# Mutations in a nanobody against a Gemmiger winged helix-turn-helix protein

The target was a winged helix-turn-helix domain-containing protein from Gemmiger.

Target sequence: MLPTQTECPLQYADIELWPDGRTLQHGVPVALSPTERALLAAFILQAGRALSRRQLLAQVWGVAGGLRTRTVDIHVNHLRRKLGPGLRLVTVFGVGYRLEREG

Starting nanobody, numbered sequentially rather than by an antibody scheme: QVQLQESGGGLVQPGGSLRLSCAASGRTLSYYSVSWFRQAPGKEREFVAVAKPFGGGAFYADSVQGRFTVSRDDAKNTVYLQMNSLKPEDTAVYYCAIAILGGGGELVDYWGQGTQVTVSA

The predicted pose of the binder on its target:
């Protein structure tokens, strides 16, 4: 038991995402896939910014070539369903998605 | 701000193996996909592999599929590239990279300095 990293979660509203992948909402675990966790992290780290589907592909899936931007939409829908309206993840038509800043 | 440092390169005969490391400081890698790229002399930098966070697996360029393996040790803030069955065409400087959106909204790539891999008879 020798974690050497500072245990500091990413936080948004009542959601916590820890470096080891643990995801809590109001203190209760939420089951997210690895890709859903990575997508959530990208949005929390970039709160307030509209992120294009191609930016999200590059950041979350990496530079892999051949991936369709629809993959992003599928995972965003999963995040919205699993975390509910407390995750203020809005569609910015013609641009992509934005997680609204808190407050 | 993130700083990446590659290590583990060297001279090896065809068919040999090397393990590259990419150590990060200034920012945890836990949330990011980390990619490996390589650049041979006179050629453009090309994608090699990506290690996805949270146990999300990896993706490889066709030219290295089955021979190279990426892995992560998030506790050490380090990503590895295990290169087996090396061929002369794998000779290149290898870089690790992550992409982060900058303050102006543009995607900013952070790259290490690179480590040389030479495969020759």
């Amino acid at each position: 038991m020798l974690p050497t990293q500072t245990e500091c979660p990413l936080q948004y509203a009542d959601i916590e995402l820890w470096p080891d992948g643990r995801t809590l909402q109001h203190g209760v675990p939420v089951a997210l896939s690895p890709t859903e966790r990575a997508l959530l992290a990208a949005f929390i780290l970039q709160a307030g910014r509209a992120l294009s589907r191609r930016q999200l592909l590059a950041q979350v899936w990496g530079v892999a070539g051949g991936l369709r931007t629809r993959t992003v939409d599928i995972h965003v829908n999963h995040l919205r369903r699993k975390l509910g309206p407390g995750l203020r993840l809005v569609t910015v038509f013609g641009v992509g998605y934005r997680l609204e800043r808190e407050g | 701000q993130v700083q990446l440092q590659e290590s583990g390169g060297g001279l090896v005969q065809p068919g040999g193996s090397l393990r590259l490391s990419c150590a990060a400081s200034g920012r945890t890698l836990s949330y990011y996909s980390v990619s490996w790229f390589r650049q041979a002399p006179g050629k453009e930098r090309e994608f090699v592999a990506v290690a996805k966070p949270f146990g999300g697996g990896a993706f490889y360029a066709d030219s290295v599929q089955g021979r190279f393996t990426v892995s992560r040790d998030d506790a050490k803030n380090t990503v590895y590239l295990q290169m087996n069955s090396l061929k002369p065409e794998d000779t290149a400087v290898y870089y690790c990279a992550i992409a982060i959106l900058g303050g102006g909204g543009e995607l900013v790539d952070y790259w290490g300095q690179g480590t040389q891999v030479t495969v020759s008879a």

All structures and outcomes here were predicted by computation, not measured in experiments.

## Variant 1: G55F+G102W

The binder's G55 (CDR2) grazed target P34, and its G102 (CDR3) grazed target R49. When it came to G55F+G102W, predicted binding got worse, and the starting design remained the baseline. No reliable pose emerged. Large rings may have crowded the interface or restricted loops that needed glycine's flexibility.

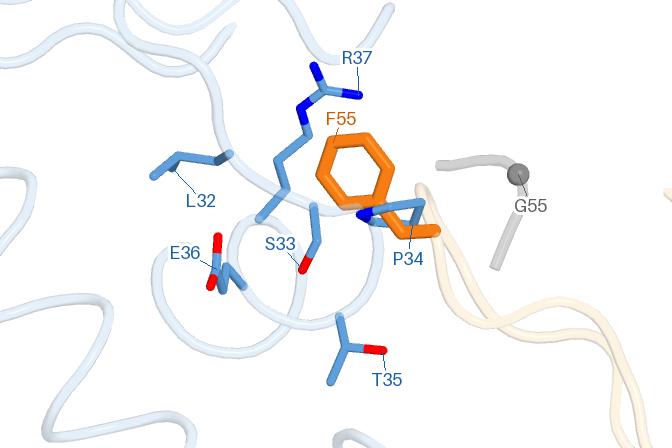
G55F laid onto the baseline pose near target P34, T35 and R37, with the old side chain gray, the new one orange and target residues blue. These views use one predicted model apiece and draw its polar contacts as dashes; the discussion ignores those that don't recur across predictions.

## Variant 2: F59A+L107V

F59 in CDR2 rested against target A64, while L107 in CDR3 just reached target A58. What F59A+L107V did to predicted binding was strengthen it, and this variant became the baseline. A59 brushed target W61, V107 brushed target Q59, and the binder's A99 newly settled against Q59. Smaller side chains may have let the binder sit closer, though neither mutation was tested alone.

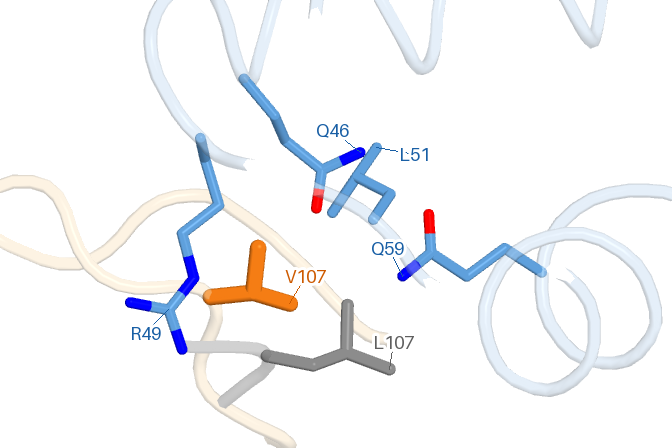
L107V, with the old binder laid onto the new pose, near target Q46, R49, L51 and Q59.

## Variant 3: Y31R

Y31 in CDR1 nestled among target L10, L17, W18, P19 and A41 and hydrogen-bonded to the L17 backbone. Y31R was worth a look, because it severely impaired modelled binding. The complex could not be placed with confidence. This largely nonpolar patch probably suited a tyrosine much better than a flexible, charged arginine.

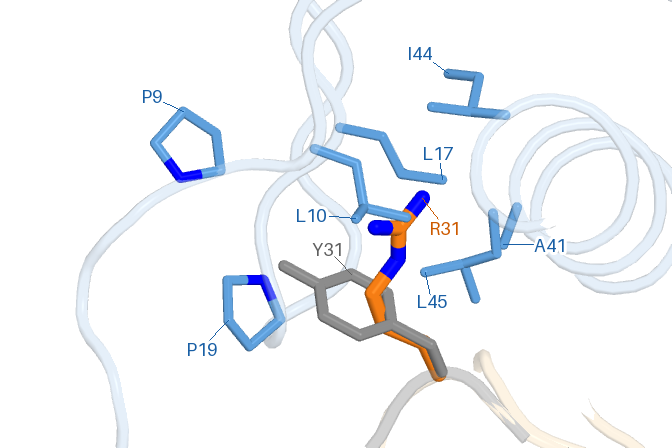
Y31R laid onto the baseline pose among target L10, L17, P19 and A41.

## Variant 4: G105L

G105 in CDR3 made only glancing contact with target R49. In the modelled complex, the G105L variant bound about as favorably as the baseline, which was kept. L105 found no lasting partner, and binder A99 lost its packing against target Q59. The leucine probably faced solvent, where it could add little.

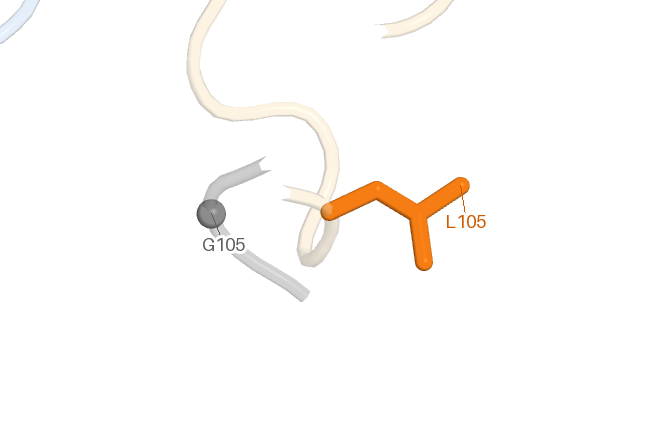
G105L, with the old binder laid onto the new pose and no target residue close enough to draw.

## Variant 5: S33H+L101V

S33 in CDR1 hydrogen-bonded to the backbone of target Q59 and V60, and L101 in CDR3 leaned on target Q46. With S33H+L101V in place, the target was predicted to be engaged far worse than by the baseline. There was no dependable pose. Histidine may have been too bulky for serine's place beside the target backbone, but its effect was not isolated.

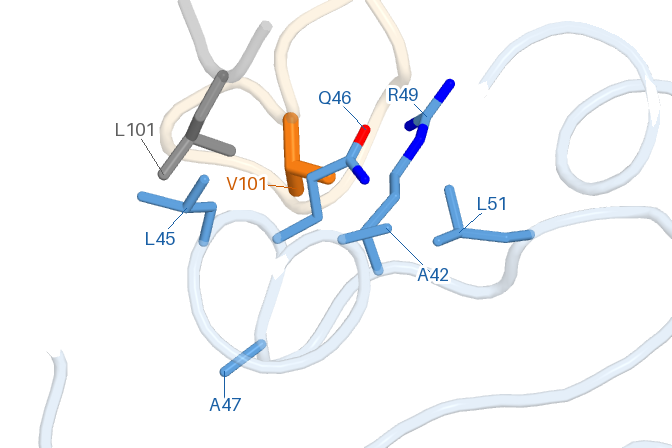
L101V laid onto the baseline pose near target L45, Q46, R49 and L51.

## Variant 6: Y31V+G56S

Y31 filled the target patch around L10, L17 and W18, while G56 in CDR2 skimmed target P34. As for Y31V+G56S, computed binding got much worse. No trustworthy pose was available to explain why. A short, branched valine plausibly could not span the patch, and it had no hydroxyl to offer the target backbone.

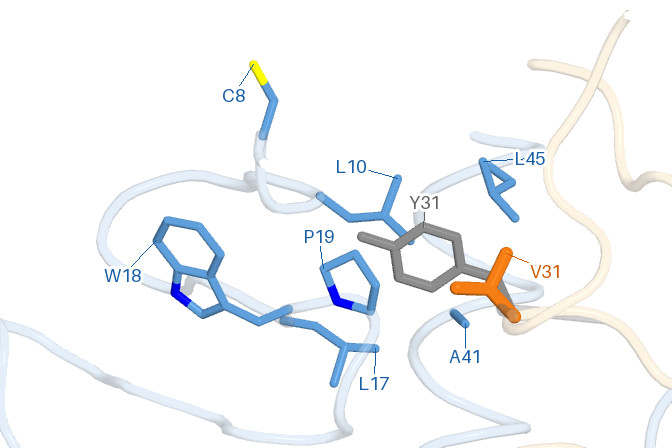
Y31V laid onto the baseline pose among target L10, L17, W18 and P19.

## Variant 7: S30R+Y31F

In CDR1, S30 lay against target P19, and Y31 combined broad packing with a hydrogen bond to target L17. The effect of S30R+Y31F on predicted binding was to weaken it. R30 only grazed P19, while F31 kept target L10 and P19 but lost the other packing and the bond. The hydroxyl may have helped seat the ring, although the arginine could also have disturbed it.

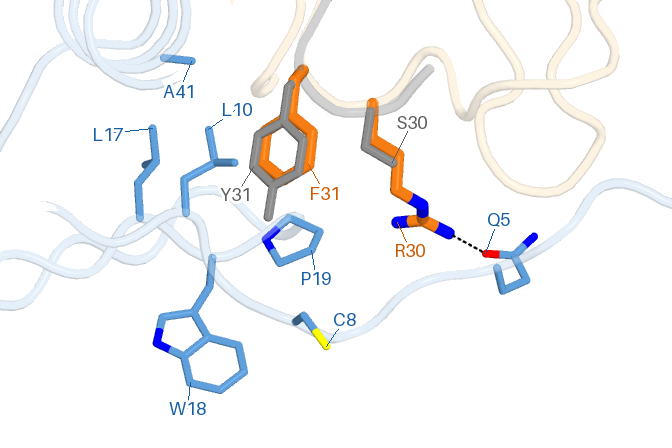
S30R+Y31F beside target L10, L17, W18 and P19.

## Variant 8: P53Y+F54Y

In CDR2, P53 sat on target A38, and F54 fitted among target L17, G21, P34, R37 and A38. P53Y+F54Y merited a look, because it greatly impaired computed binding. No pose could be trusted. Replacing proline may have reshaped the loop, or the pocket around F54 may have lacked room for a hydroxyl.

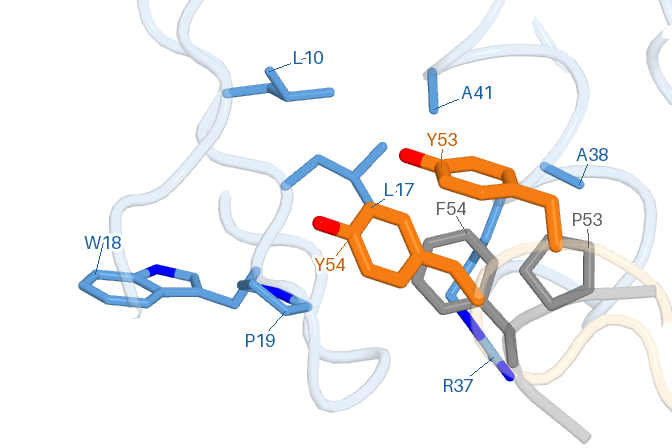
P53Y+F54Y near target L17, R37, A38 and A41.

## Variant 9: A99S+L101S

In CDR3, A99 contacted target Q59 and L101 contacted target Q46. In the predicted complex, the A99S+L101S variant bound more favorably than the baseline and replaced it. S99 packed against both target A58 and Q59, and the S101 backbone hydrogen-bonded to Q59. Small polar residues may together have let the loop lie better along this partly polar helix.

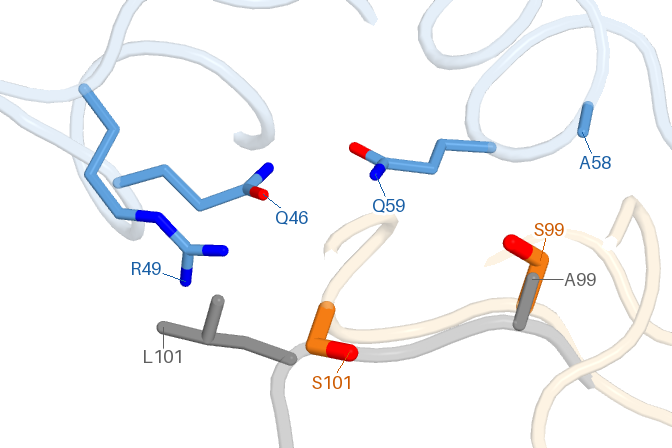
A99S+L101S, with the old binder laid onto the new pose, near target Q46, R49, A58 and Q59.

## Variant 10: Y31F+G56S

In this baseline, Y31 touched target L10, L17, W18, P19, A41 and L45, and G56 skimmed target P34. With Y31F+G56S in place, modelled engagement of the target was far poorer than the baseline's. F31 lost L17 and L45, while S56 packed against P34. The missing hydroxyl again seemed to matter for seating the ring, but giving up glycine could have added loop strain.

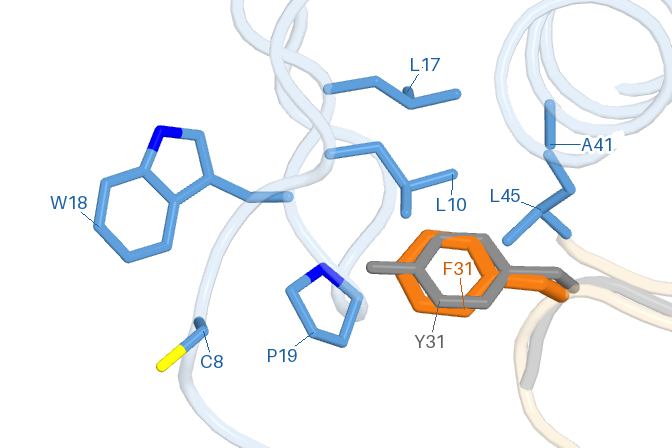
Y31F among target L10, L17, W18, P19, A41 and L45.

## Variant 11: S99Y

S99 in CDR3 lay against target A58 and Q59. When it came to S99Y, predicted binding got worse. Y99 kept Q59 but lost A58, and a new hydrogen bond from binder Y31 to the target C8 backbone did not compensate. The ring was probably too large to sit as snugly against the helix.

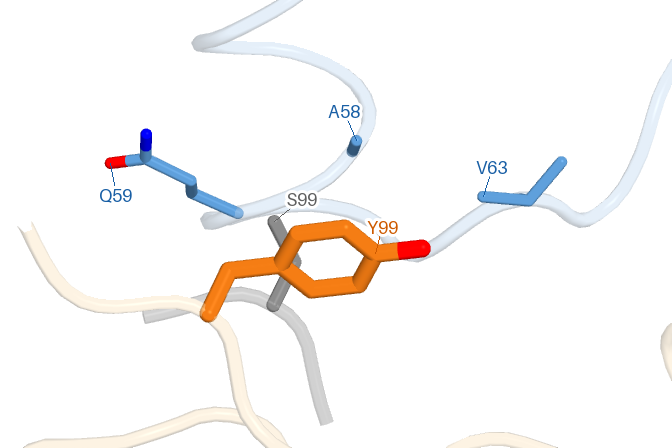
S99Y beside target A58, Q59 and V63.

## Variant 12: G55R+S99T

G55 in CDR2 lightly touched target P34, and S99 contacted target A58 and Q59. What G55R+S99T did to computed binding was weaken it sharply. R55 still only brushed P34 and T99 lost A58, although binder Y31 bonded to the target C8 backbone. Threonine's extra methyl may have spoiled the fit, or CDR2 may have needed its glycine.

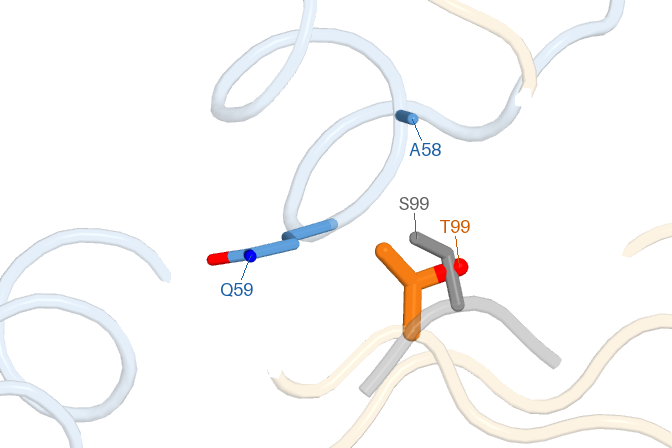
S99T beside target A58 and Q59.

## Variant 13: T28D+S99A

T28 in CDR1 just reached target E7, while S99 rested on target A58 and Q59. T28D+S99A was worth noting, because it impaired predicted binding. D28 put a negative charge near E7, and A99 kept only Q59, while binder Y31 again bonded to target C8. Charge repulsion and reduced packing were both plausible causes.

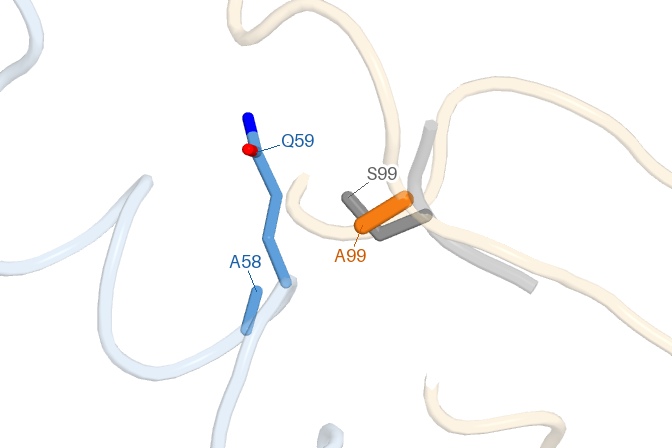
S99A beside target A58 and Q59.

## Variant 14: Y32M+F54L

Y32 in CDR1 leaned on target L45, and F54 in CDR2 occupied the target pocket between L17 and the P34–A38 stretch. In the modelled complex, Y32M+F54L bound far less favorably than the baseline.

The pose shifted. M32 had no stable contact, while L54 touched target L17, P19 and R37 and bonded to R37 through its own backbone. Binder Y31 and S101 gained hydrogen bonds, but Y31 lost target A41, binder S33 lost its bond to target V60, and binder F37 left target V63. One or both aromatic rings probably helped fix the binder's orientation.

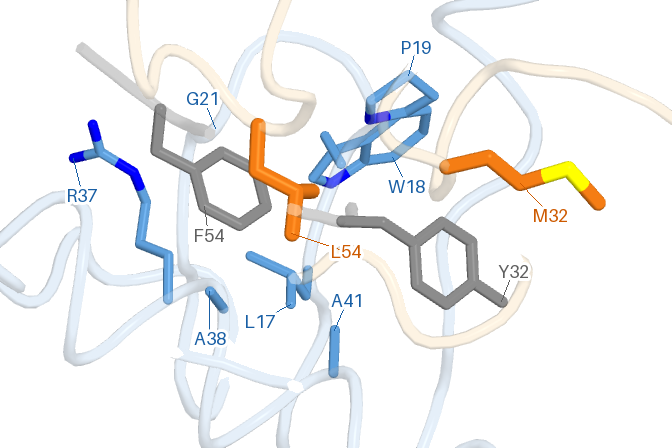
Y32M+F54L near target L17, P19, R37 and A38.

## Variant 15: V108Y

V108 in CDR3 made only faint contact with target V63. With V108Y in place, the target was predicted to be engaged better than by the baseline, and the mutation was carried forward. Y108 packed against target A58 and V63 and hydrogen-bonded to the V63 backbone, although binder F37 lost its contact with V63. Tyrosine apparently bridged a gap that valine could not, supplying both a packing surface and a polar group.

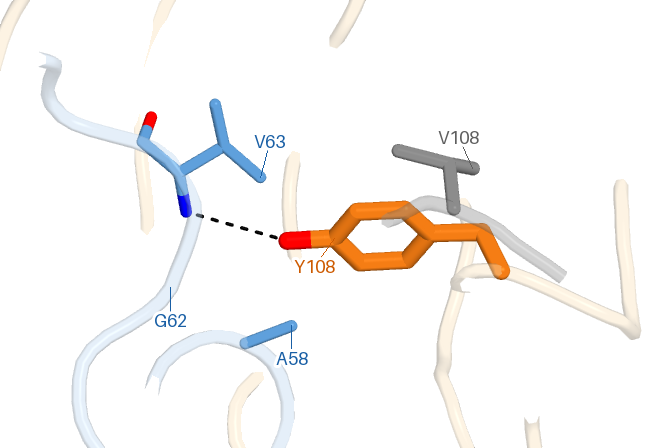
V108Y beside target A58, G62 and V63.

## Variant 16: Y31L+S101N

Y31 now bonded to the backbone of target C8 and L17 from within its patch, and the S101 backbone bonded to target Q55. As for Y31L+S101N, modelled binding got much worse.

L31 touched only target L10 and L45 and made neither bond. N101 kept Q55 and added bonds to target R49. Elsewhere, binder S35 gained a bond to target G62, while binder S99 and G102 lost theirs. Losing the tyrosine likely outweighed the gains, in line with every other replacement of Y31.

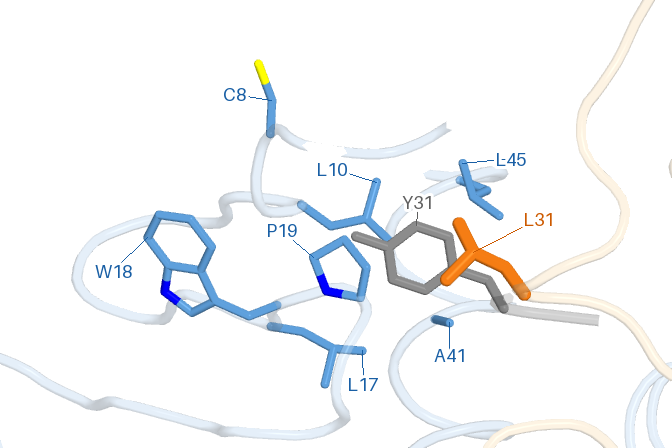
Y31L among target C8, L10, L17 and L45.

## Variant 17: G56I+Y108V

G56 in CDR2 grazed target P34, and Y108 held target A58 and V63. The effect of G56I+Y108V on predicted binding was to weaken it greatly. I56 packed against target P34 and T35, but V108 made no lasting contact, and binder S99 and S101 lost their bonds to target Q59 and Q55. Removing the tyrosine probably loosened CDR3, though isoleucine may have carried its own cost.

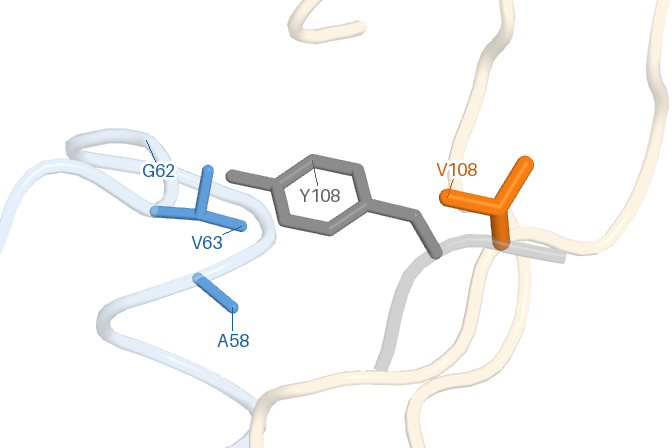
Y108V beside target A58, G62 and V63.

## Variant 18: V107L+Y108T

In CDR3, V107 and Y108 both rested on target A58, and Y108 also packed against and bonded to target V63. In the computed complex, V107L+Y108T bound far less favorably than the baseline.

L107 reached target Q55 as well as A58, but T108 had no steady partner. CDR1 contacts also rearranged, with binder Y31 losing target W18 and its bond to target L17. Threonine's hydroxyl probably lacked the reach of tyrosine's, although the larger leucine could have contributed.

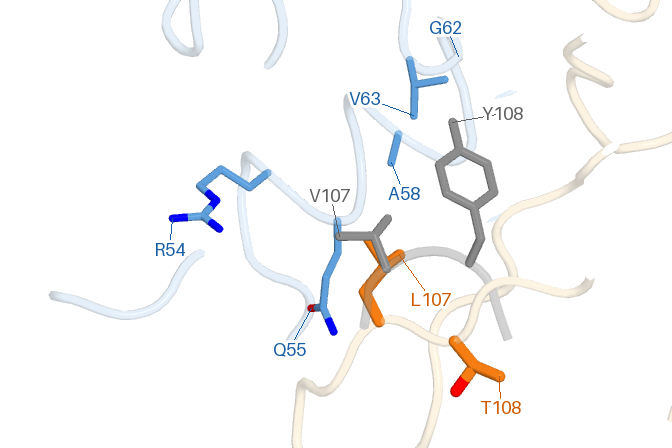
V107L+Y108T near target Q55, A58, G62 and V63.

## The final design: F59A+A99S+L101S+L107V+V108Y

Variant 15, which inherited the mutations of variants 2 and 9, was the best overall. It was predicted to bind far better than the starting nanobody, and its interface was modelled with confidence.

Final sequence: QVQLQESGGGLVQPGGSLRLSCAASGRTLSYYSVSWFRQAPGKEREFVAVAKPFGGGAAYADSVQGRFTVSRDDAKNTVYLQMNSLKPEDTAVYYCAISISGGGGEVYDYWGQGTQVTVSA

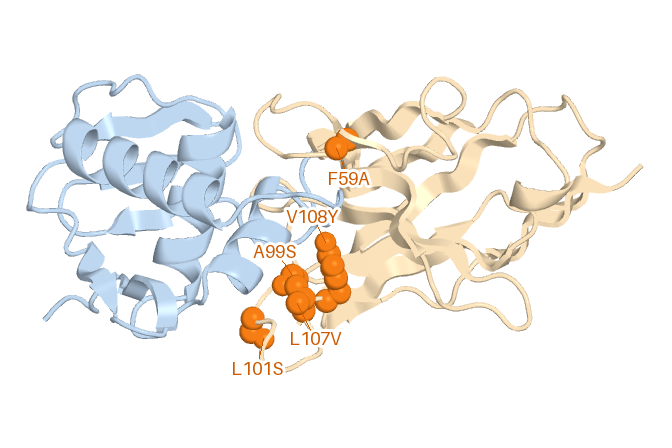
The whole final complex, with the target pale blue, the binder pale orange and the side chains that differ from the start as orange spheres.

## What this target wants from a binder

The predictions favored three aromatic anchors on the binder. Y31 covered the nonpolar patch around target L10, L17 and W18 while bonding to the backbone, and every variant replacing it fared worse, even with phenylalanine. F54 filled the pocket by target P34, R37 and A38, though it was never mutated alone. Y108, the one gain traced to a single mutation, packed against target A58 and V63 and bonded to the V63 backbone.

Between these anchors, the predictions favored small residues. Serines at binder positions 33, 99 and 101 made side-chain or backbone hydrogen bonds along the target helix from Q55 to V60, and binder A59 and V107 were preferred as a pair over larger residues.

They argued against charged or aliphatic residues at binder position 31, bulk at 99 and short side chains at 108. On the weaker evidence of paired mutations, they also discouraged an acidic residue near target E7 and replacing the binder's Y32, P53, G55 or G56.